The target is a response regulator receiver from Pedobacter, and the sequence used here may be one domain of the full protein.

Target sequence: MGKEVFILEDDKDIGFILNHVLFEHGYQVSVYENLSDIRQGLDDHLPDLLLMDVRLPDGNGLDLCAELKSAEGDSLPILMMSADLDVHLNSICVADEFIAKPFDLNVILGKIEFHLRKAG

The starting design is a 76-residue minibinder: MSEVERKVINKAGYLIRLFQLLKMYKDYAKEAKEAGESEELVRHAERMPRKFKKEIPRTQRELAELIEELIEELNQ

Folding the sequences together gives this model.
């Protein structure tokens, strides 16, 4: 069984493509479209890596990131995706990485692999 | 840097990314189809260029408006 990745992405096309690409590279993948749903998934169990949008229909992914980092520390790599990577987002600096949207699929794959090896 | 200057830079960068990703997703959809990937994947991949094509003209207009604001600010 490969490493498990949770993806929080409300765009159905991006979510489907990411799911397919990661599955083809040996990952187990769960895609969530809003904060409410991923919080329920996280209550059930934690993944090996979390990839999530900053902006969701029902809130801000940075708040969830801060909660998880407070509870789990460095044991859960969290990669944030943002359309606006300006200085304001980086000043909070809780996530393991910030990735500019729109993104290159190979860049995402490389960053996931890097952070899973670093954690492992 | 003024707020208008920052908005111009961010909008221009966003526009460049829209063109880059339009090409990337067109290529991805073509390669997926040629590789015999599922029709569902190809359908999702083909929708991505459509999203970018709709957004580009709007982003171009917004950038032009911001450039006019910047020119006015710099003439003060």
């Amino acid at each position: 069984m490969g490493k498990e990745v949770f993806i929080l992405e409300d765009d159905k096309d991006i979510g489907f493509i990411l799911n397919h690409v990661l599955f083809e590279h040996g990952y187990q993948v769960s895609v969530y479209e809003n904060l409410s749903d991923i919080r329920q998934g996280l209550d059930d169990h934690l993944p090996d890596l979390l990839l999530m949008d900053v902006r969701l229909p029902d809130g801000n992914g940075l708040d969830l990131c801060a909660e998880l980092k407070s509870a789990e520390g460095d044991s859960l790599p969290i990669l944030m995706m943002s359309a606006d990577l300006d200085v304001h987002l980086n000043s909070i600096c809780v996530a393991d990485e910030f990735i500019a949207k729109p993104f290159d699929l190979n860049v995402i794959l490389g960053k996931i692999e890097f952070h899973l090896r670093k954690a492992g | 840097m003024s707020e208008v200057e920052r908005k111009v830079i961010n909008k221009a960068g966003y526009l460049i990314r829209l063109f880059q990703l339009l090409k990337m997703y067109k290529d991805y959809a073509k390669e997926a189809k040629e590789a015999g990937e599922s029709e569902e994947l190809v359908r999702h991949a083909e929708r991505m260029p459509r999203k970018f094509k709709k957004e580009i003209p709007r982003t171009q207009r917004e950038l032009a408006e911001l450039i006019e604001e910047l020119i006015e600010e710099l003439n003060q």

The site on the target combines a helical face, carrying I14, F16, I17, H20 and V21, with a stretch running from P102 to L105. Much of this surface is nonpolar, but it is bordered by an acidic pair, D11 and D13. At the start, the binder's first helix lays L21, M24, Y25 and Y28 along target residues P102 to L105, with Y28 also reaching the helical face. Its second helix presents E40, L41, H44, R47, M48 and K51 to that face and the acidic pair.

All structures here are models, and every effect on binding is a computed estimate that no experiment has checked.

## Step 1: L21F and R47W

Together, L21F in the first helix and R47W in the second are predicted to be harmful. Binder L21 rests against target P102 and F103, while binder R47 forms a salt bridge with target D13. The variant cannot be placed reliably, so its contacts are unknown. Extra bulk at 21 or lost charge at 47 could be responsible, and neither swap is kept.

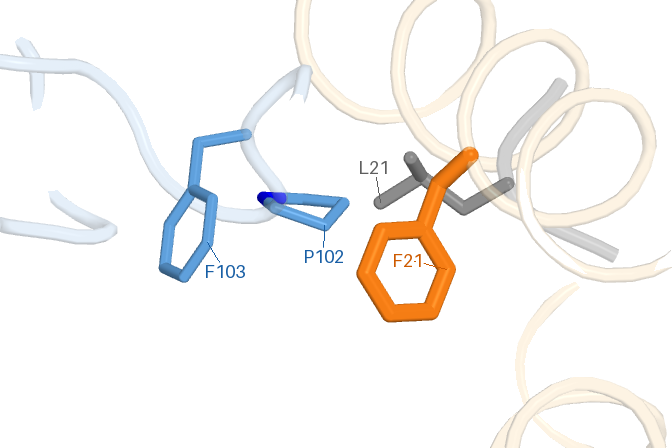
L21F is shown near target P102 and F103, with the old side chain in gray, the new one in orange and target residues in blue. These views use one predicted model apiece and draw its polar contacts as dashes; the discussion ignores those that don't recur across predictions.

## Step 2: L41A

With L41A, the design is expected to be a weaker binder than the start. The leucine, on the second helix, lies against target F16 and H20. The model settles on no dependable arrangement for the variant, but a lone methyl group is probably too short to cover those rings. Leucine stays.

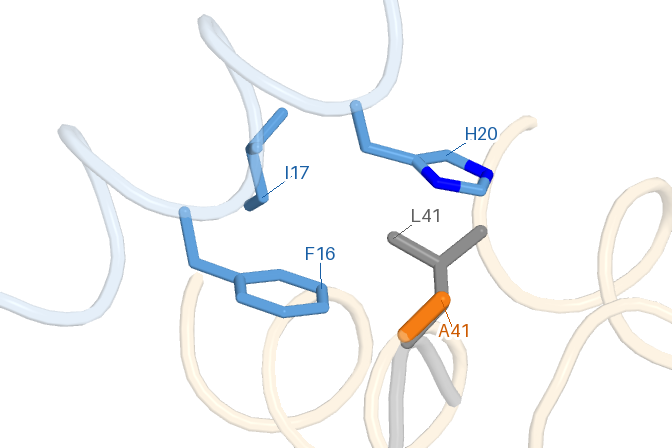
L41A is shown with target F16, I17 and H20.

## Step 3: Y28Q

Y28Q is inferior to the starting design by the score. The tyrosine extends from the first helix onto a nonpolar patch formed by target I17, V21 and L105. Where glutamine would sit is uncertain, though its flexible, polar side chain seems a poor substitute for a broad ring on this surface. The swap is dropped.

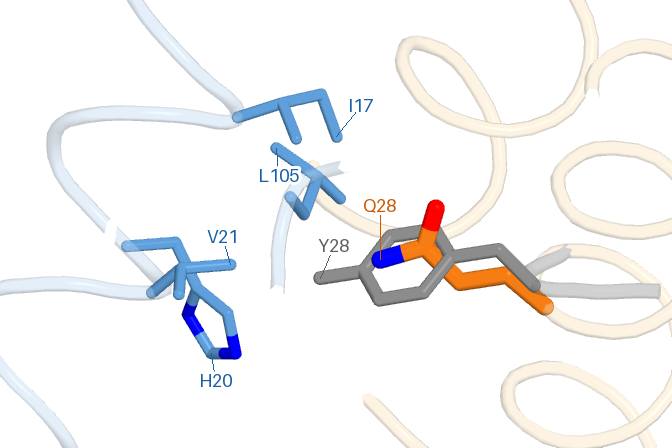
Y28Q appears beside target I17, H20, V21 and L105.

## Step 4: E40K

The charge reversal E40K makes the design less likely to bind, by the model. Binder E40, in the second helix, touches target F16 and has no salt bridge to the target to lose. No trustworthy complex emerges with lysine, and the contacts do not explain the decline. The start remains the best design so far.

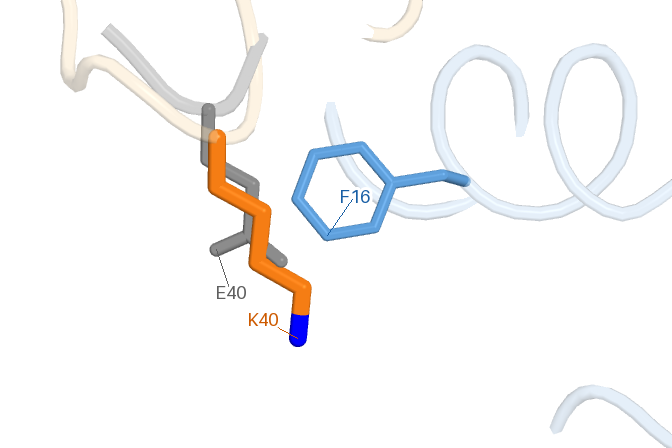
E40K is drawn next to target F16.

## Step 5: M48K

M48K is predicted to be very harmful. From the second helix, the methionine meets target I14 and I17, both purely hydrocarbon side chains. Lysine has a similar reach but ends in a charge, which is costly to shield from water without an acidic partner. That is a plausible cause, although the variant's position on the target is unresolved. Methionine is retained.

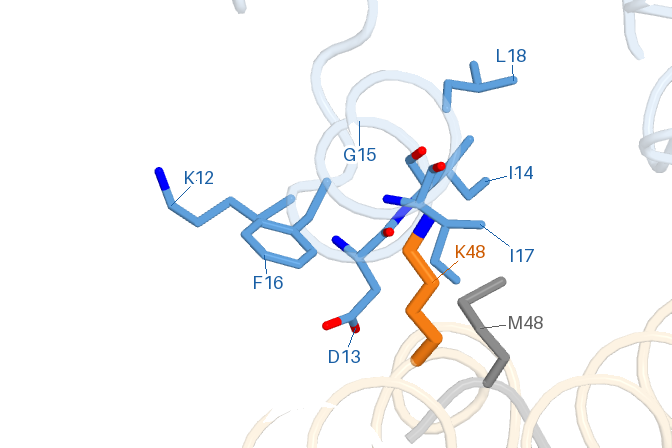
M48K is shown with the variant laid onto the earlier design's pose, beside target residues including I14, F16 and I17.

## Step 6: H44R

H44R is expected to give a stronger binder than the start. The histidine, in the second helix, hydrogen-bonds to target D13 and leans on both D13 and F16. Arginine keeps those neighbors and replaces the hydrogen bond with a salt bridge. A dependable positive charge may suit this acidic edge better than a mostly neutral histidine, though the comparison does not show that charge is required here. This variant becomes the best design so far.

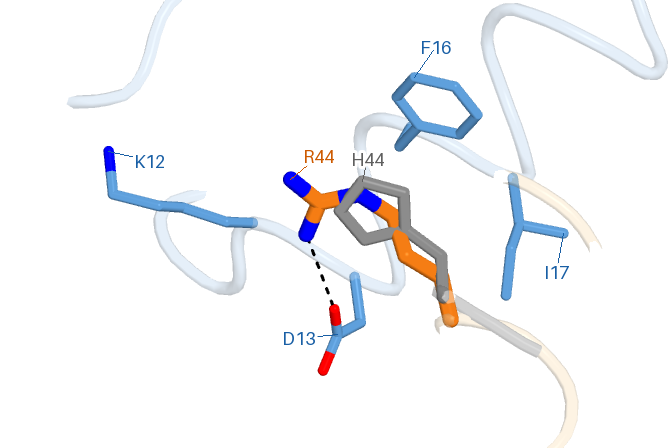
H44R is shown with target K12, D13, F16 and I17.

## Step 7: F52L

F52L is predicted to be harmless, with no clear gain over the best design so far. Either side chain reaches from the second helix to target P102, suggesting that this contact needs no aromatic ring. Elsewhere, binder R6 gains a salt bridge and binder N10 a hydrogen bond, both with target D86, without a net benefit. The swap is not carried forward.

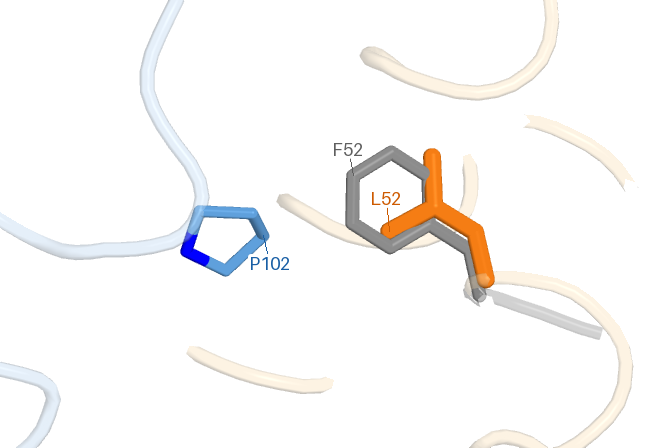
F52L appears alongside target P102.

## Step 8: Y28F and K54R

The pair Y28F and K54R is superior by the score to the design with H44R alone. Phenylalanine keeps the tyrosine's contacts with target I17, V21 and L105, while binder position 54, in the second helix, has no lasting contact as either lysine or arginine. Binder R17 also comes to rest on target K101.

Shedding a hydroxyl while keeping the ring could suit the nonpolar patch, in line with the poorer result for glutamine. However, neither swap is tested alone, so the credit cannot be assigned. Both join H44R in the best design so far.

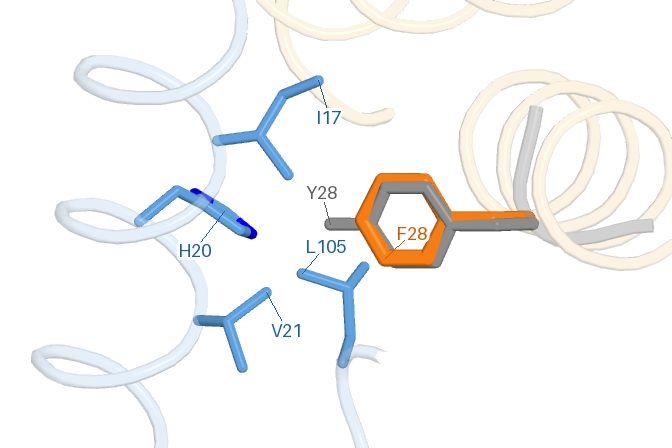
Y28F is drawn with target I17, H20, V21 and L105.

## Step 9: L21A

By the model, L21A makes the design more likely to bind. In the best design so far, the leucine touches target P102, F103 and D104. Alanine reaches only P102, and binder R17 loses its own contact with that proline. The gain despite these losses suggests that leucine crowds the target loop and that a small residue lets the first helix sit more comfortably. The earlier result involving L21F is compatible with this reading. L21A is kept.

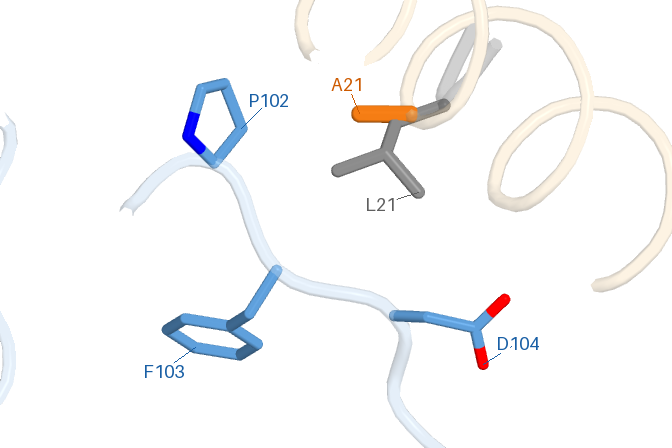
L21A is shown against target P102, F103 and D104.

## Step 10: K51H

The K51H variant is expected to be a weaker binder than the best design so far. The lysine, on the second helix, forms salt bridges with target D11 and D13, whereas histidine holds no consistent contact. It is probably too short and too weakly charged to engage the acidic pair. Binder R17 regains target P102, but that does not offset the change, and lysine stays.

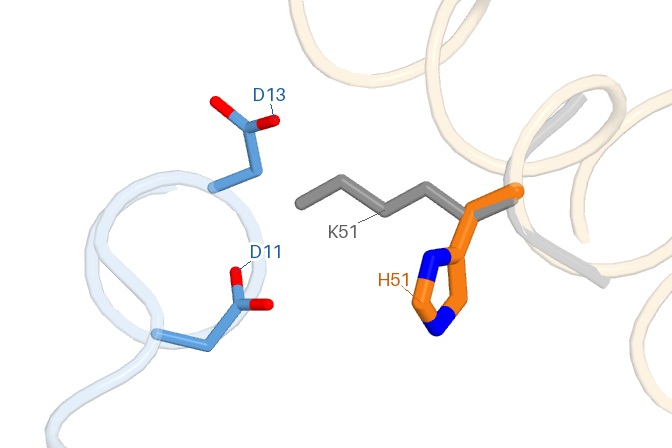
K51H appears with target D11 and D13.

## Step 11: Y14F

Y14F is level by the score with the best design so far. From the first helix, either ring lies against target A83, K101 and P102. The ring therefore seems to provide the contact, with the hydroxyl contributing little either way. The design keeps tyrosine.

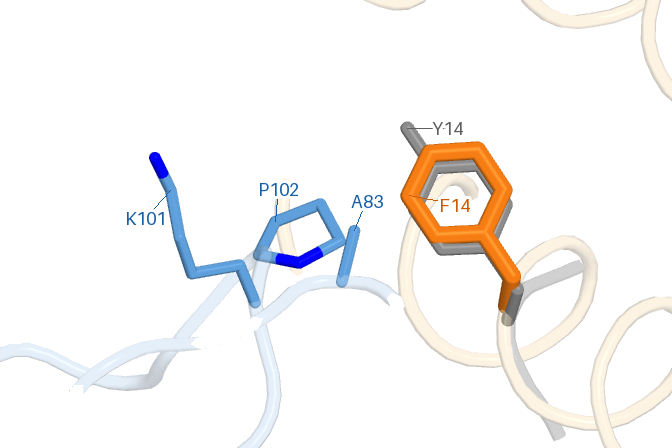
Y14F is drawn beside target A83, K101 and P102.

## Step 12: R6W

R6W is predicted to be neither helpful nor harmful. The arginine, early in the first helix, only grazes target D86, and tryptophan just brushes target V87. Such a large change in chemistry with so little effect suggests a position on the fringe of the interface. The swap is set aside.

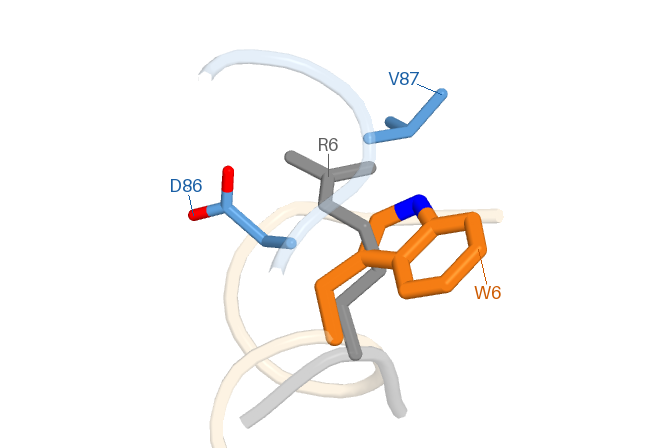
R6W is shown near target D86 and V87.

## Step 13: R44P

With R44P, the design is about as likely to bind as before, by the model. Proline gives up the salt bridge to target D13 but still touches D13 and F16, and adds target I17. Binder Y25 also picks up target I14, and binder R47 settles against target D13.

The added packing may compensate for the lost charge pair and for proline's tendency to disturb a helix. A salt bridge from position 44 thus appears dispensable, but with no gain from the swap, arginine remains.

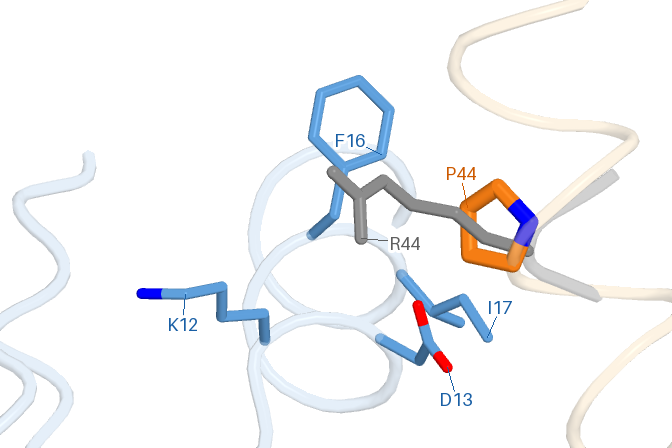
R44P appears with target K12, D13, F16 and I17.

## Step 14: A21H and E37D

Combining A21H with E37D gives a design that is inferior by the score. Where alanine touches only target P102, histidine also meets F103 and D104 and hydrogen-bonds to the D104 backbone. Meanwhile, binder Y25 loses target I17. Binder position 37, in a loop, only skims target H20 with either acid.

Renewed bulk at 21 may shift the first helix at a cost greater than the hydrogen bond repays, although a role for E37D cannot be excluded. Neither swap is kept.

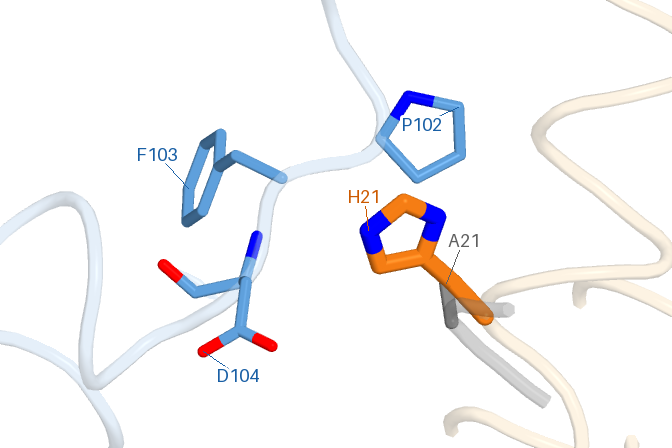
A21H is drawn with target P102, F103 and D104.

## Step 15: K51L

K51L is predicted to be harmful. The salt bridges to target D11 and D13 disappear, and leucine finds no stable partner, though binder R17 again picks up target P102. Leucine is well suited to helices, so the loss more likely reflects the missing charge than a disturbed fold, in agreement with K51H. The best design so far is unchanged.

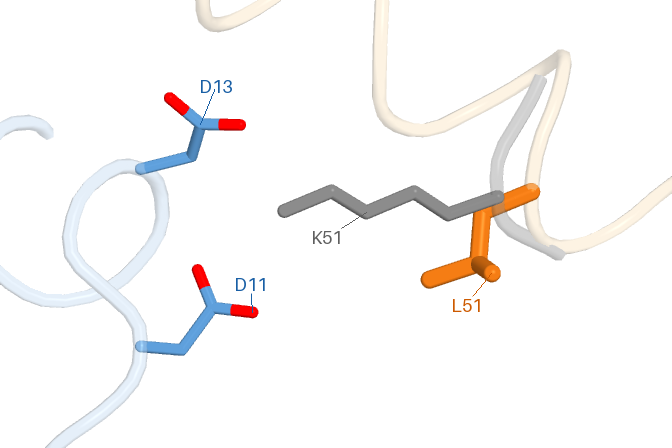
K51L is shown beside target D11 and D13.

## Step 16: E37D and K51P

The variant carrying E37D and K51P is expected to be a much weaker binder. Binder position 37 loses its faint touch on target H20, and proline at 51 offers nothing in place of the salt bridges to target D11 and D13. Other contacts shift too. Binder Y14 leaves target A83 and K101, binder Y25 trades target I17 for a hydrogen bond to the backbone of target F103, and binder M48 gains target I17.

Proline may distort the second helix as well as removing the charge, but its effect is not separated from that of E37D. Both swaps are discarded.

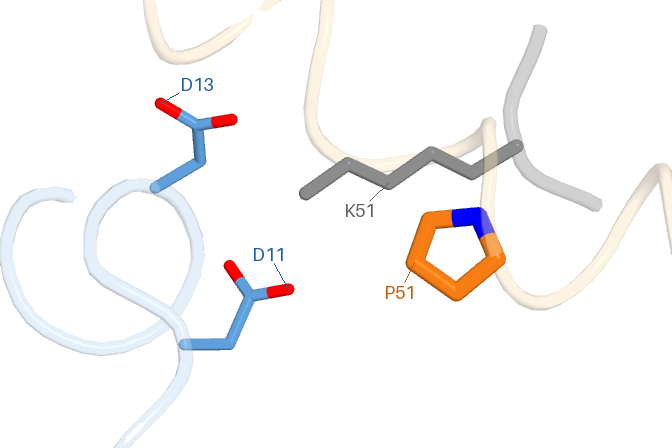
K51P appears near target D11 and D13.

## The final design

The overall best is the design from step 9, carrying L21A, Y28F, H44R and K54R. It is far superior to the start by the score, and its interface is modeled with confidence.

Final sequence: MSEVERKVINKAGYLIRLFQALKMYKDFAKEAKEAGESEELVRRAERMPRKFKREIPRTQRELAELIEELIEELNQ

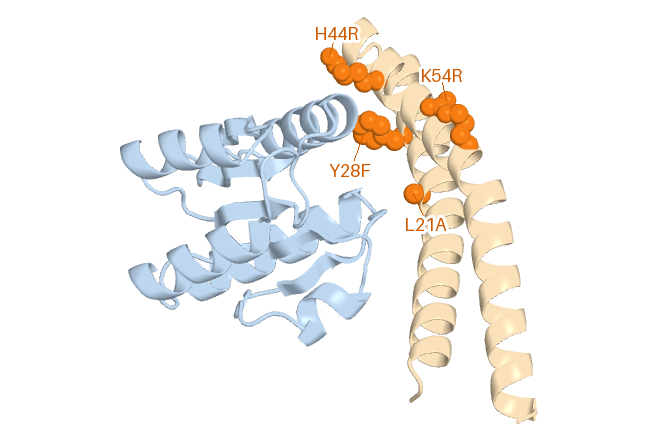
The whole final complex is shown with the target in pale blue, the binder in pale orange and the side chains that differ from the start as orange spheres.

## What this target wants from a binder

The predictions favor nonpolar side chains against the target's helical face. Binder F28 covers target I17, V21 and L105, binder L41 meets target F16, I17 and H20, and binder M48 lies on target I14. Around target P102, they favor a small alanine at binder position 21, accept either tyrosine or phenylalanine at 14, and accept phenylalanine or leucine at 52.

At the acidic edge, the clearest preference is for lysine at binder position 51, paired with target D11 and D13. At binder position 44, arginine is favored over histidine, with proline doing about as well as arginine. Binder R47 also pairs with target D13, but its individual contribution is untested.

The swaps to avoid, by the model, are those that put a charge at binder position 48, replace the ring at 28 with a polar chain, shrink L41, reverse the charge of E40 or remove that of K51. Bulk at 21 also appears unfavorable, even when it adds contacts.